# Side-chain substitutions in a minibinder against a BrnT family toxin

The target is a BrnT family toxin from Dyadobacter, or possibly one domain of it. The site spans a set of its strands, the neighbouring loops and helices, and both ends of the chain. All structures and effects described here come from a structure prediction model, and real binding may differ.

Target sequence: MIEFEWDQNNIKHVCDDYPERGNTVFGVESVFYDPDFLVTSKRLIRGELRYYAVGVNSLEMVKAVVYTISGTKVRPISCWPANKQTKRYYYENRKN

Starting binder, 90 residues: MSLDSMSSAEEDRLVREAARLAARGDLRAIYEFVDSIRSREQARRVAERLKEEYGDADDPNLRALVQFATNLLRARALGNVLLFDFEDED

The binder's helix 2 lies against target Tyr51, Tyr67 and Ile69. Its helix 4 runs from target Met1 and Ile2 across Phe37 and Val39, and its C-terminal tail extends from target Thr40 toward Trp80. Each trial alters the incumbent, the best design so far, which is initially the starting binder. Residues belong to the binder unless marked as the target's.

## Trial 1: Asp85 to Gln

This tail substitution leaves predicted affinity essentially unchanged. Asp85 only grazes target Asn83, and the neutral Gln is similarly peripheral beside target Ser41 and Arg43. Neither engages the target firmly, and the incumbent stays.

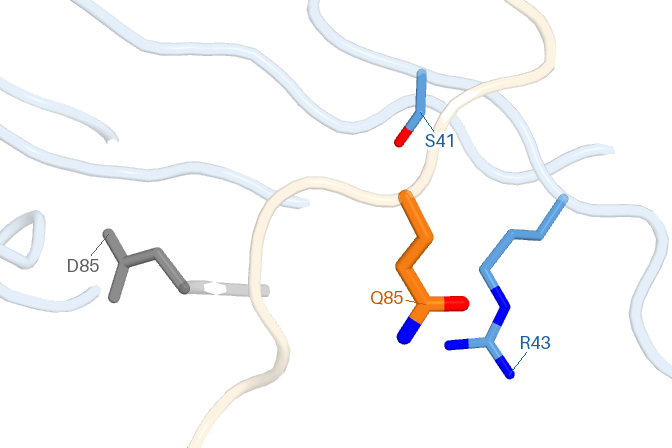
Asp85 to Gln near target Ser41 and Arg43, with the old binder overlaid on the new pose; the old side chain is gray, the new one orange and target residues blue. Each close-up shows one of several predicted models, with close polar atoms joined by dashes; the discussion ignores those that don't recur across predictions.

## Trial 2: Asp85 to Ala

With Ala at this position, the modelled interaction holds steady. Ala skims target Asn83 as Asp does, while Leu78 picks up packing on target Leu38. The carboxylate appears dispensable here, but removing it brings no advantage, so Asp remains.

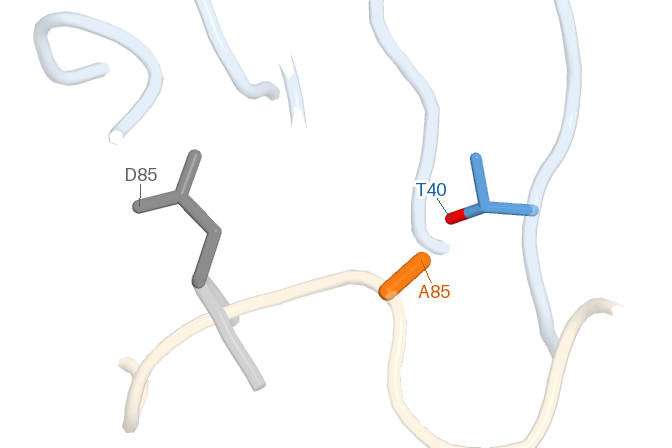
Asp85 to Ala near target Thr40, with the old binder overlaid on the new pose.

## Trial 3: Gln67 to Arg, Asn80 to Met, Glu87 to Lys

The combination underperforms severely in silico and is discarded. In the incumbent, Gln67 of helix 4 packs against target Pro35 and hydrogen-bonds to its backbone, whereas Asn80 and Glu87 make only glancing contact. The variant cannot be placed reliably on the target. Disturbing Gln67 or adding positive charge might explain this, but the effects cannot be separated.

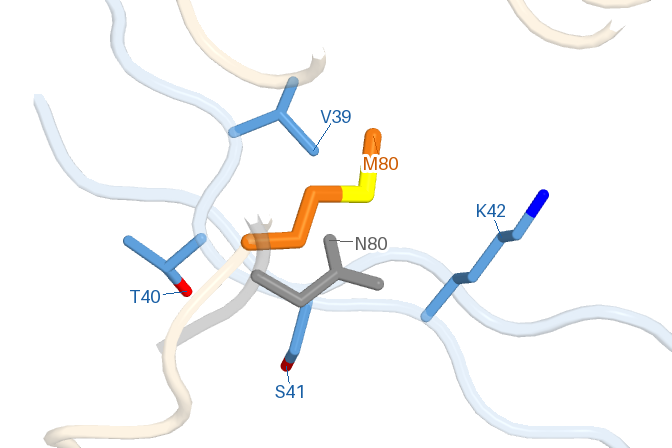
Asn80 to Met beside target Val39, Thr40, Ser41 and Lys42.

## Trial 4: Arg28 to Trp, Leu65 to Phe, Phe86 to Ile

Predicted affinity falls sharply, and the incumbent is kept. The substitutions affect separate patches: Arg28 in helix 2 bonds to the backbone of target Ile69, Leu65 in helix 4 covers target Met1 and Ile2, and Phe86 in the tail rests on target Tyr52, Ala64 and Trp80. The new aromatic rings may be too bulky, although no dependable pose emerges to test that idea.

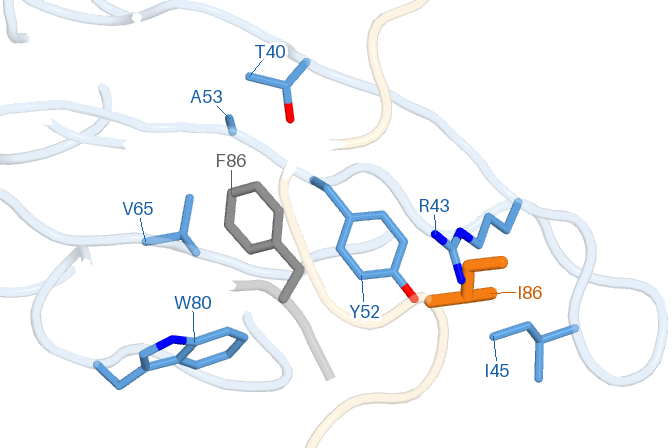
Phe86 to Ile, with the variant overlaid on the earlier pose, among target residues including Tyr52, Ala53 and Trp80.

## Trial 5: Gly25 to Pro, Asp35 to Asn, Asp90 to Ile

The modelled interaction gets much weaker, so nothing carries forward. Asp35 in helix 2 and the terminal Asp90 form salt bridges with target Lys42 and Arg50, respectively, and both charges are removed. Pro also restricts the backbone in the loop before helix 2, near target Thr72. The resulting pose is too uncertain to identify a cause.

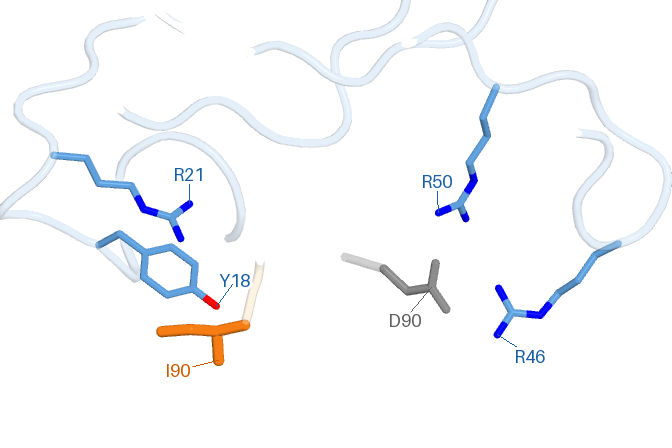
Asp90 to Ile, with the variant overlaid on the earlier pose, near target Tyr18, Arg21, Arg46 and Arg50.

## Trial 6: Asp88 to Arg

Reversing this charge in the tail makes no clear difference in silico. Asp88 brushes target Ile45, while Arg88 hydrogen-bonds to target Trp80 through its own backbone. Such a bond needs no particular side chain, which may explain the indifference. The incumbent stands.

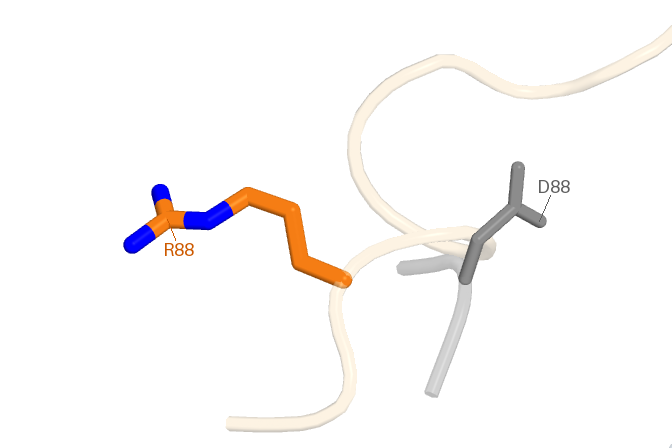
Asp88 to Arg, with the old binder overlaid on the new pose and no target residue near enough to draw.

## Trial 7: Leu83 to Ala, Phe86 to Leu, Glu87 to Gln

Predicted affinity stays level, and the set is not adopted. Ala83 gives up the packing of Leu on target Thr40, Gln85 and Tyr89, and Leu86 leaves the aromatic patch for target Gln85. Gln87, however, settles against target Trp80 and forms hydrogen bonds with target Thr86 and the backbone of target Pro81 and Asn83. The tail seems able to trade one set of contacts for another.

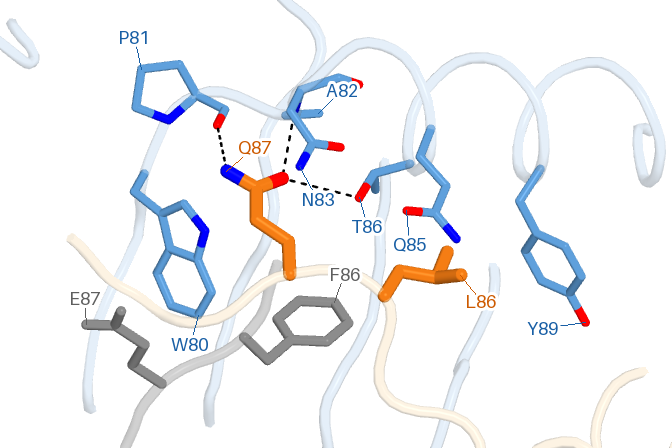
Glu87 to Gln and Phe86 to Leu, with the old binder overlaid on the new pose, near target Trp80, Pro81, Asn83, Gln85 and Thr86.

## Trial 8: Arg74 to Gln, Ala75 to Gln, Asp85 to Ser

This variant underperforms the incumbent by a wide margin in silico and is dropped. In helix 4, Arg74 normally lies against target Lys95 and Ala75 against target Val39, but the variant has no trustworthy pose. Because position 85 already tolerates Gln and Ala, the helix substitutions are the likelier cause. Gln may, for example, overfill the space that Ala75 occupies.

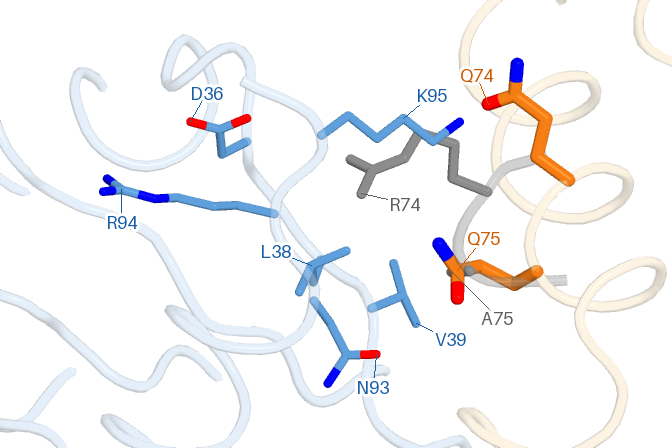
Arg74 to Gln and Ala75 to Gln near target Leu38, Val39, Asn93 and Lys95.

## Trial 9: Leu27 to Phe, Phe86 to Leu, Glu89 to Tyr

Together these make the modelled interaction weaker, and the incumbent remains. Phe27, at the start of helix 2, reaches target Ile2 and Val74 and bonds backbone to backbone with target Thr72. In the tail, Leu86 keeps target Tyr52 but loses target Ala64 and Trp80. Tyr89 packs on target Tyr52, Val66 and Trp80, forfeiting the salt bridge from Glu89 to target Arg21 and its hydrogen bond to target Ser78. The added packing may not repay these polar losses.

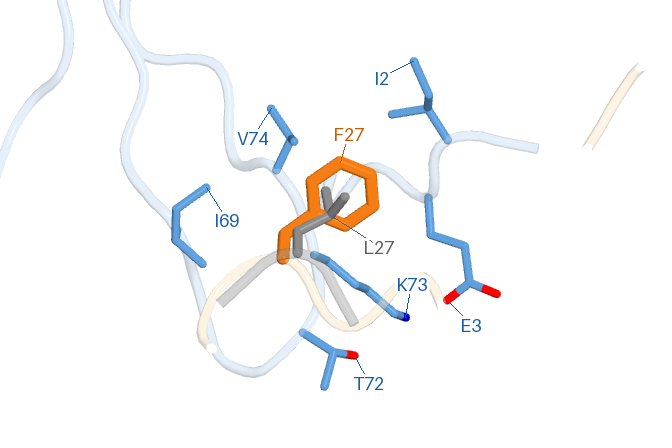
Leu27 to Phe among target Ile2, Glu3, Ile69, Thr72, Lys73 and Val74.

## Trial 10: Arg28 to Asn, Asn80 to His, Phe86 to Thr

The variant ties with the incumbent in silico and does not replace it. Asn28 bonds to the backbone of target Gly71 instead of Ile69, and His80 packs along target Thr40, Ser41 and Lys42. Thr86 retains only a faint contact with target Trp80, while Asp85 and Glu87 find new partners nearby. As in trial 7, compensation plausibly covers the loss of the Phe86 ring.

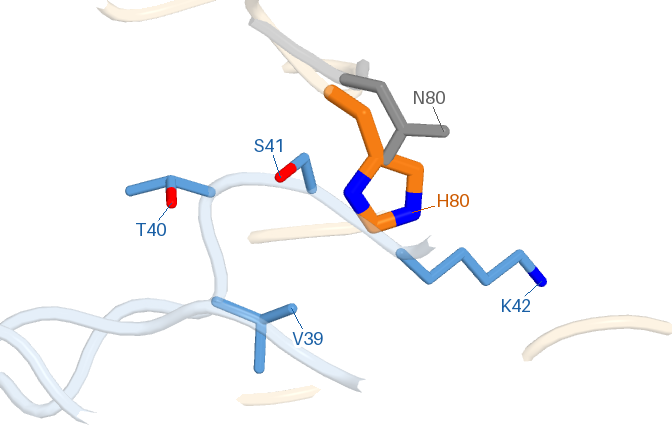
Asn80 to His beside target Val39, Thr40, Ser41 and Lys42.

## Trial 11: Asp35 to Asn, Ala75 to Ser, Leu82 to Arg

Predicted affinity rises substantially, and this variant becomes the incumbent. Ser75 keeps the packing of Ala on target Val39 and adds a hydrogen bond to that residue's backbone, so a small hydroxyl appears well suited to this close approach. Asn35 replaces the salt bridge to target Lys42 with a hydrogen bond. Arg82 in the tail lies against target Arg43 despite their like charges. Elsewhere, Phe68 gains target Phe32, and Arg28 bonds to the backbone of target Gly71.

Ser75 offers the clearest chemical rationale, but no substitution is isolated. The result also shows that Asn35, part of trial 5, is acceptable in other company.

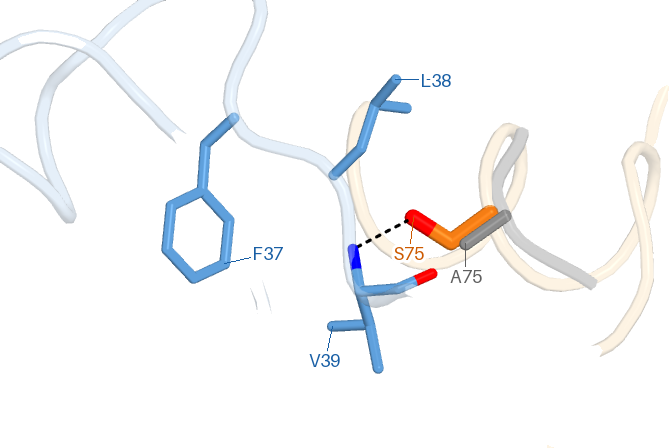
Ala75 to Ser beside target Phe37, Leu38 and Val39.

## Trial 12: Phe68 to Tyr, Arg74 to Ala, Phe84 to Met

Against the new incumbent, predicted affinity falls, so the set is rejected. Tyr68 keeps the contacts of Phe with target Ile2, Phe32 and Phe37 but brings a hydroxyl into nonpolar surroundings. Ala74 loses a hydrogen bond to the backbone of target Asn93 and most contact with target Lys95. Met84 exchanges packing on target Tyr52, Ala53, Ala64 and Thr86 for a bond from its backbone to target Gln85. Any of these could contribute.

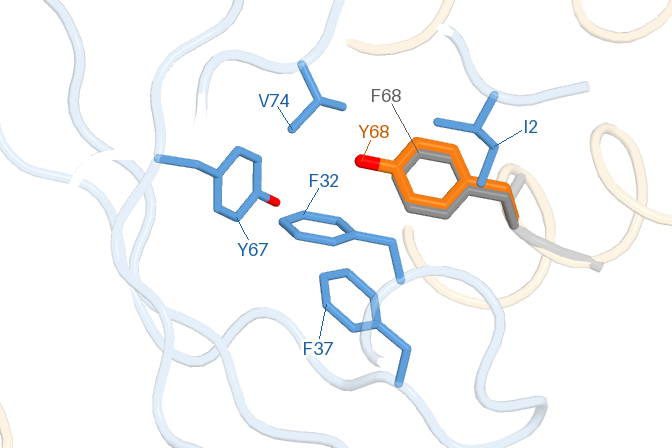
Phe68 to Tyr among target Ile2, Phe32, Phe37, Tyr67 and Val74.

## Trial 13: Leu65 to Ile, Ser75 to Ile, Leu78 to Glu

These helix 4 substitutions make the modelled interaction far weaker and are not kept. Ile65 loses target Met1 and scarcely reaches target Ile2. Ile75 packs on target Val39, Thr40 and Lys42 but cannot supply the hydrogen bond of Ser. Glu78 abandons the contacts of Leu with target Leu38 and Asn93. Contacts also shift around helix 2, suggesting that the altered helix seats the whole binder differently.

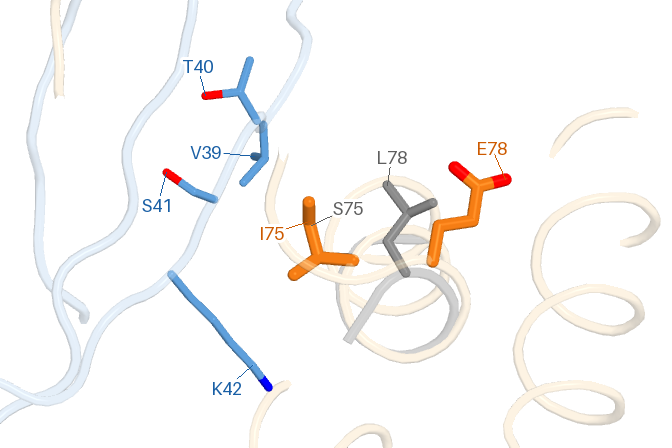
Ser75 to Ile and Leu78 to Glu, with the old binder overlaid on the new pose, near target Val39, Thr40, Ser41 and Lys42.

## Trial 14: Leu27 to Phe

On its own, this substitution has no appreciable effect on predicted affinity, and Leu stays. Phe keeps the backbone bond to target Thr72 and trades target Lys73 for Ile2 and Ile69. The ring evidently fits without adding benefit. This points toward the tail substitutions as the cause of the decline in trial 9, although the incumbent has since changed.

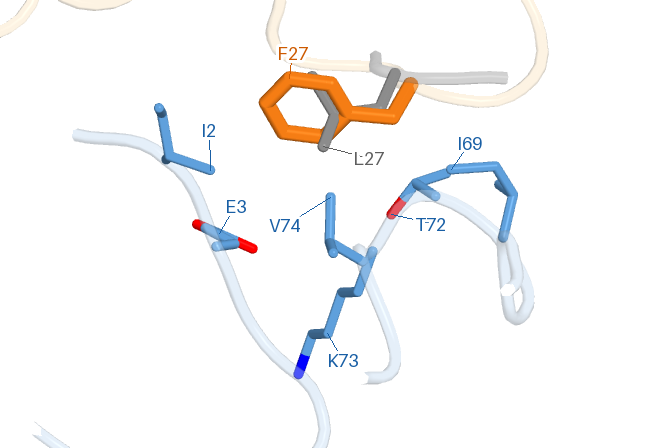
Leu27 to Phe beside target Ile2, Glu3, Ile69, Thr72, Lys73 and Val74.

## Trial 15: Tyr31 to His

The His variant outperforms in silico and becomes the incumbent. Like Tyr, it packs from helix 2 on target Tyr51, Tyr67 and Ile69 and hydrogen-bonds to target Tyr67. Nearby, Asn35 gains a hydrogen bond to target Tyr51, while Leu27 loses packing on target Thr72. The gain belongs to this single substitution, perhaps because the smaller ring lets helix 2 settle more favorably against the target tyrosines.

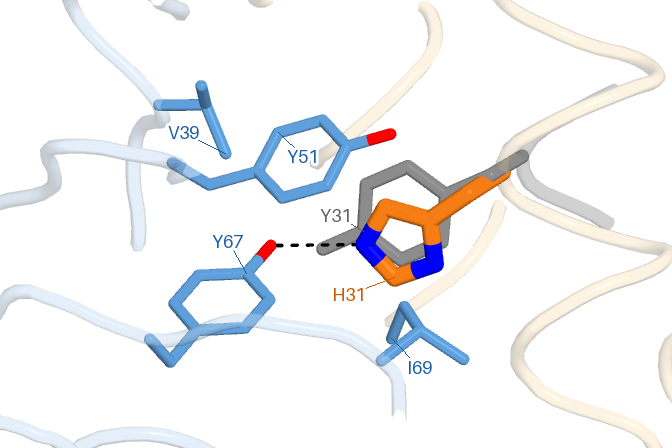
Tyr31 to His among target Val39, Tyr51, Tyr67 and Ile69.

## Trial 16: Arg28 to Glu, Arg82 to Leu, Asp90 to Leu

The modelled interaction is about as strong as before, leaving the incumbent in place. Glu28 still packs on target Ile69 but lacks the bonds from Arg to the backbone of target Ile69 and Gly71. Leu82 removes the like-charge pairing with target Arg43, and neither residue at position 90 holds a lasting contact. Opposing effects may cancel, but Arg82 appears inessential to the gain in trial 11.

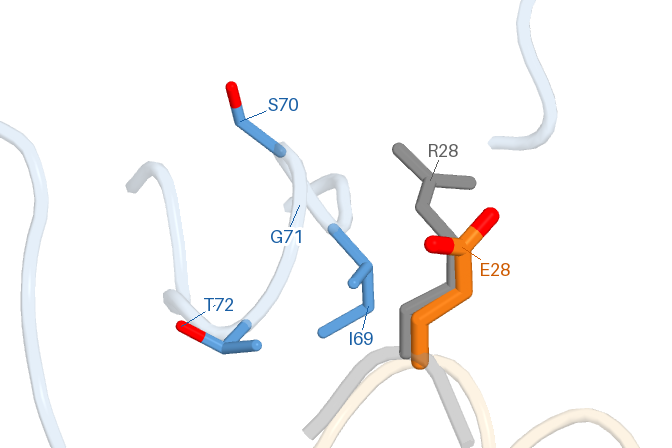
Arg28 to Glu beside target Ile69, Ser70, Gly71 and Thr72.

## Trial 17: Arg24 to Gln

Predicted affinity is unmoved by this helix 1 substitution. Neither side chain engages the target consistently, so the lost charge probably matters little. Arg24 is retained.

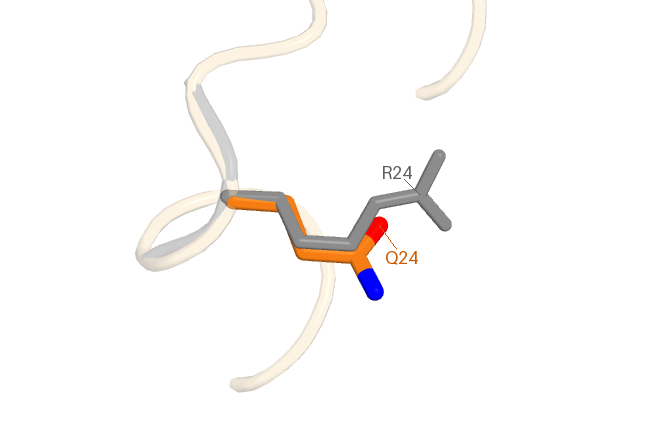
Arg24 to Gln, with no target residue near enough to draw.

## Trial 18: Leu27 to Tyr, Leu83 to Ala, Asp90 to Glu

The set underperforms in silico and is not carried forward. Tyr27 spreads onto target Ile2, Glu3 and Ile69 and bonds to the backbone of target Glu3, but Asn61 and Leu65 both lose target Met1. Ala83 surrenders packing on target Thr40, Gln85, Thr86 and Tyr89, and Glu90, like Asp, finds no steady partner. Unlike in trial 7, the tail may gain too little to offset the loss of Leu83, though Tyr27 could also be responsible.

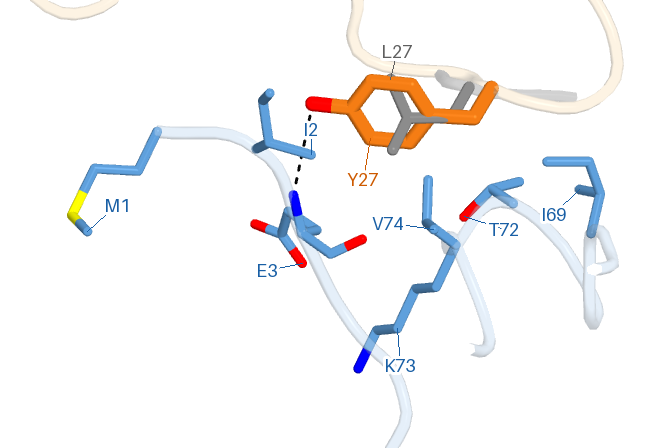
Leu27 to Tyr among target Met1, Ile2, Glu3, Ile69, Thr72, Lys73 and Val74.

## Trial 19: Leu27 to Met, Asn71 to Gly, Leu72 to Met

Predicted affinity neither rises nor falls noticeably, and the incumbent holds. Met27 preserves the contacts of Leu and also packs on target Ile2 and Thr72. In helix 4, Gly71 loses the bond to the backbone of target Asp34 and most contact with target Phe37, while Met72 packs more fully on target Val39. The flexible methionines may offset the loss of Asn71.

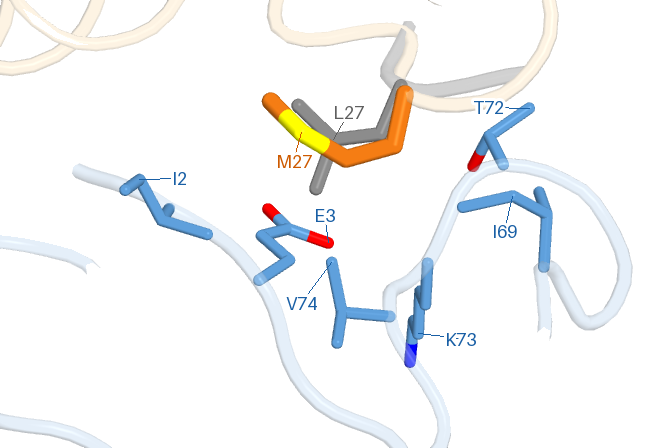
Leu27 to Met beside target Ile2, Glu3, Ile69, Thr72, Lys73 and Val74.

## The final design

The best design is the variant from trial 15, carrying Tyr31 to His, Asp35 to Asn, Ala75 to Ser and Leu82 to Arg. It far outperforms the starting binder in silico, and its interface is predicted with confidence.

Final sequence: MSLDSMSSAEEDRLVREAARLAARGDLRAIHEFVNSIRSREQARRVAERLKEEYGDADDPNLRALVQFATNLLRSRALGNVRLFDFEDED

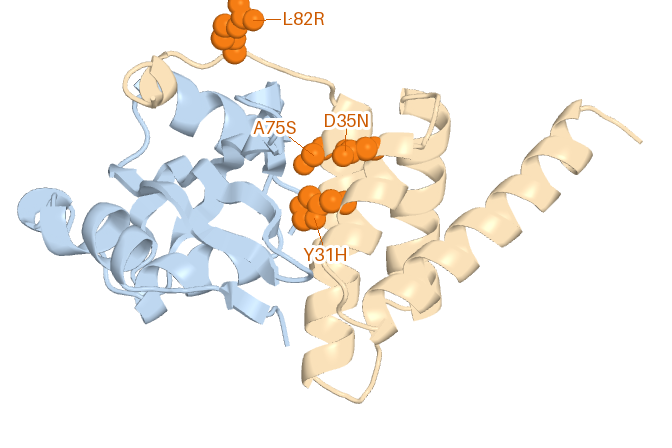
The whole final complex, with the target pale blue, the binder pale orange and side chains that differ from the start as orange spheres.

## What this target wants from a binder

On helix 4, the predictions favor nonpolar side chains that cover the target's hydrophobic patches: Leu65 on target Met1 and Ile2, Phe68 on target Ile2, Phe32 and Phe37, and Leu78 on target Leu38. Between them, they favor polar groups that bond to the target's backbone, namely Gln67 to Pro35, Arg74 to Asn93 and a small Ser75 to Val39. Support for these choices comes from combined substitutions, so their individual weights are uncertain.

On helix 2, the best-isolated preference is for His over Tyr at position 31, against target Tyr51 and Tyr67. A neutral Asn35 beside it bonds to target Lys42 and Tyr51. Position 27 accepts Leu, Phe or Met, with no predicted reward for the larger side chains.

In the tail, Val81 pairs with the backbone of target Thr40, Leu83 packs on target Tyr89, and Phe84 and Phe86 cover the patch around target Tyr52. Leu83 and Phe86 appear replaceable when other contacts compensate. Positions 24, 85 and 88 respond little to the substitutions tried.

The predictions argue against bulk at position 75, charge at position 78, replacing Leu65, shortening Arg74 and stripping hydrophobic contacts from the tail without compensation.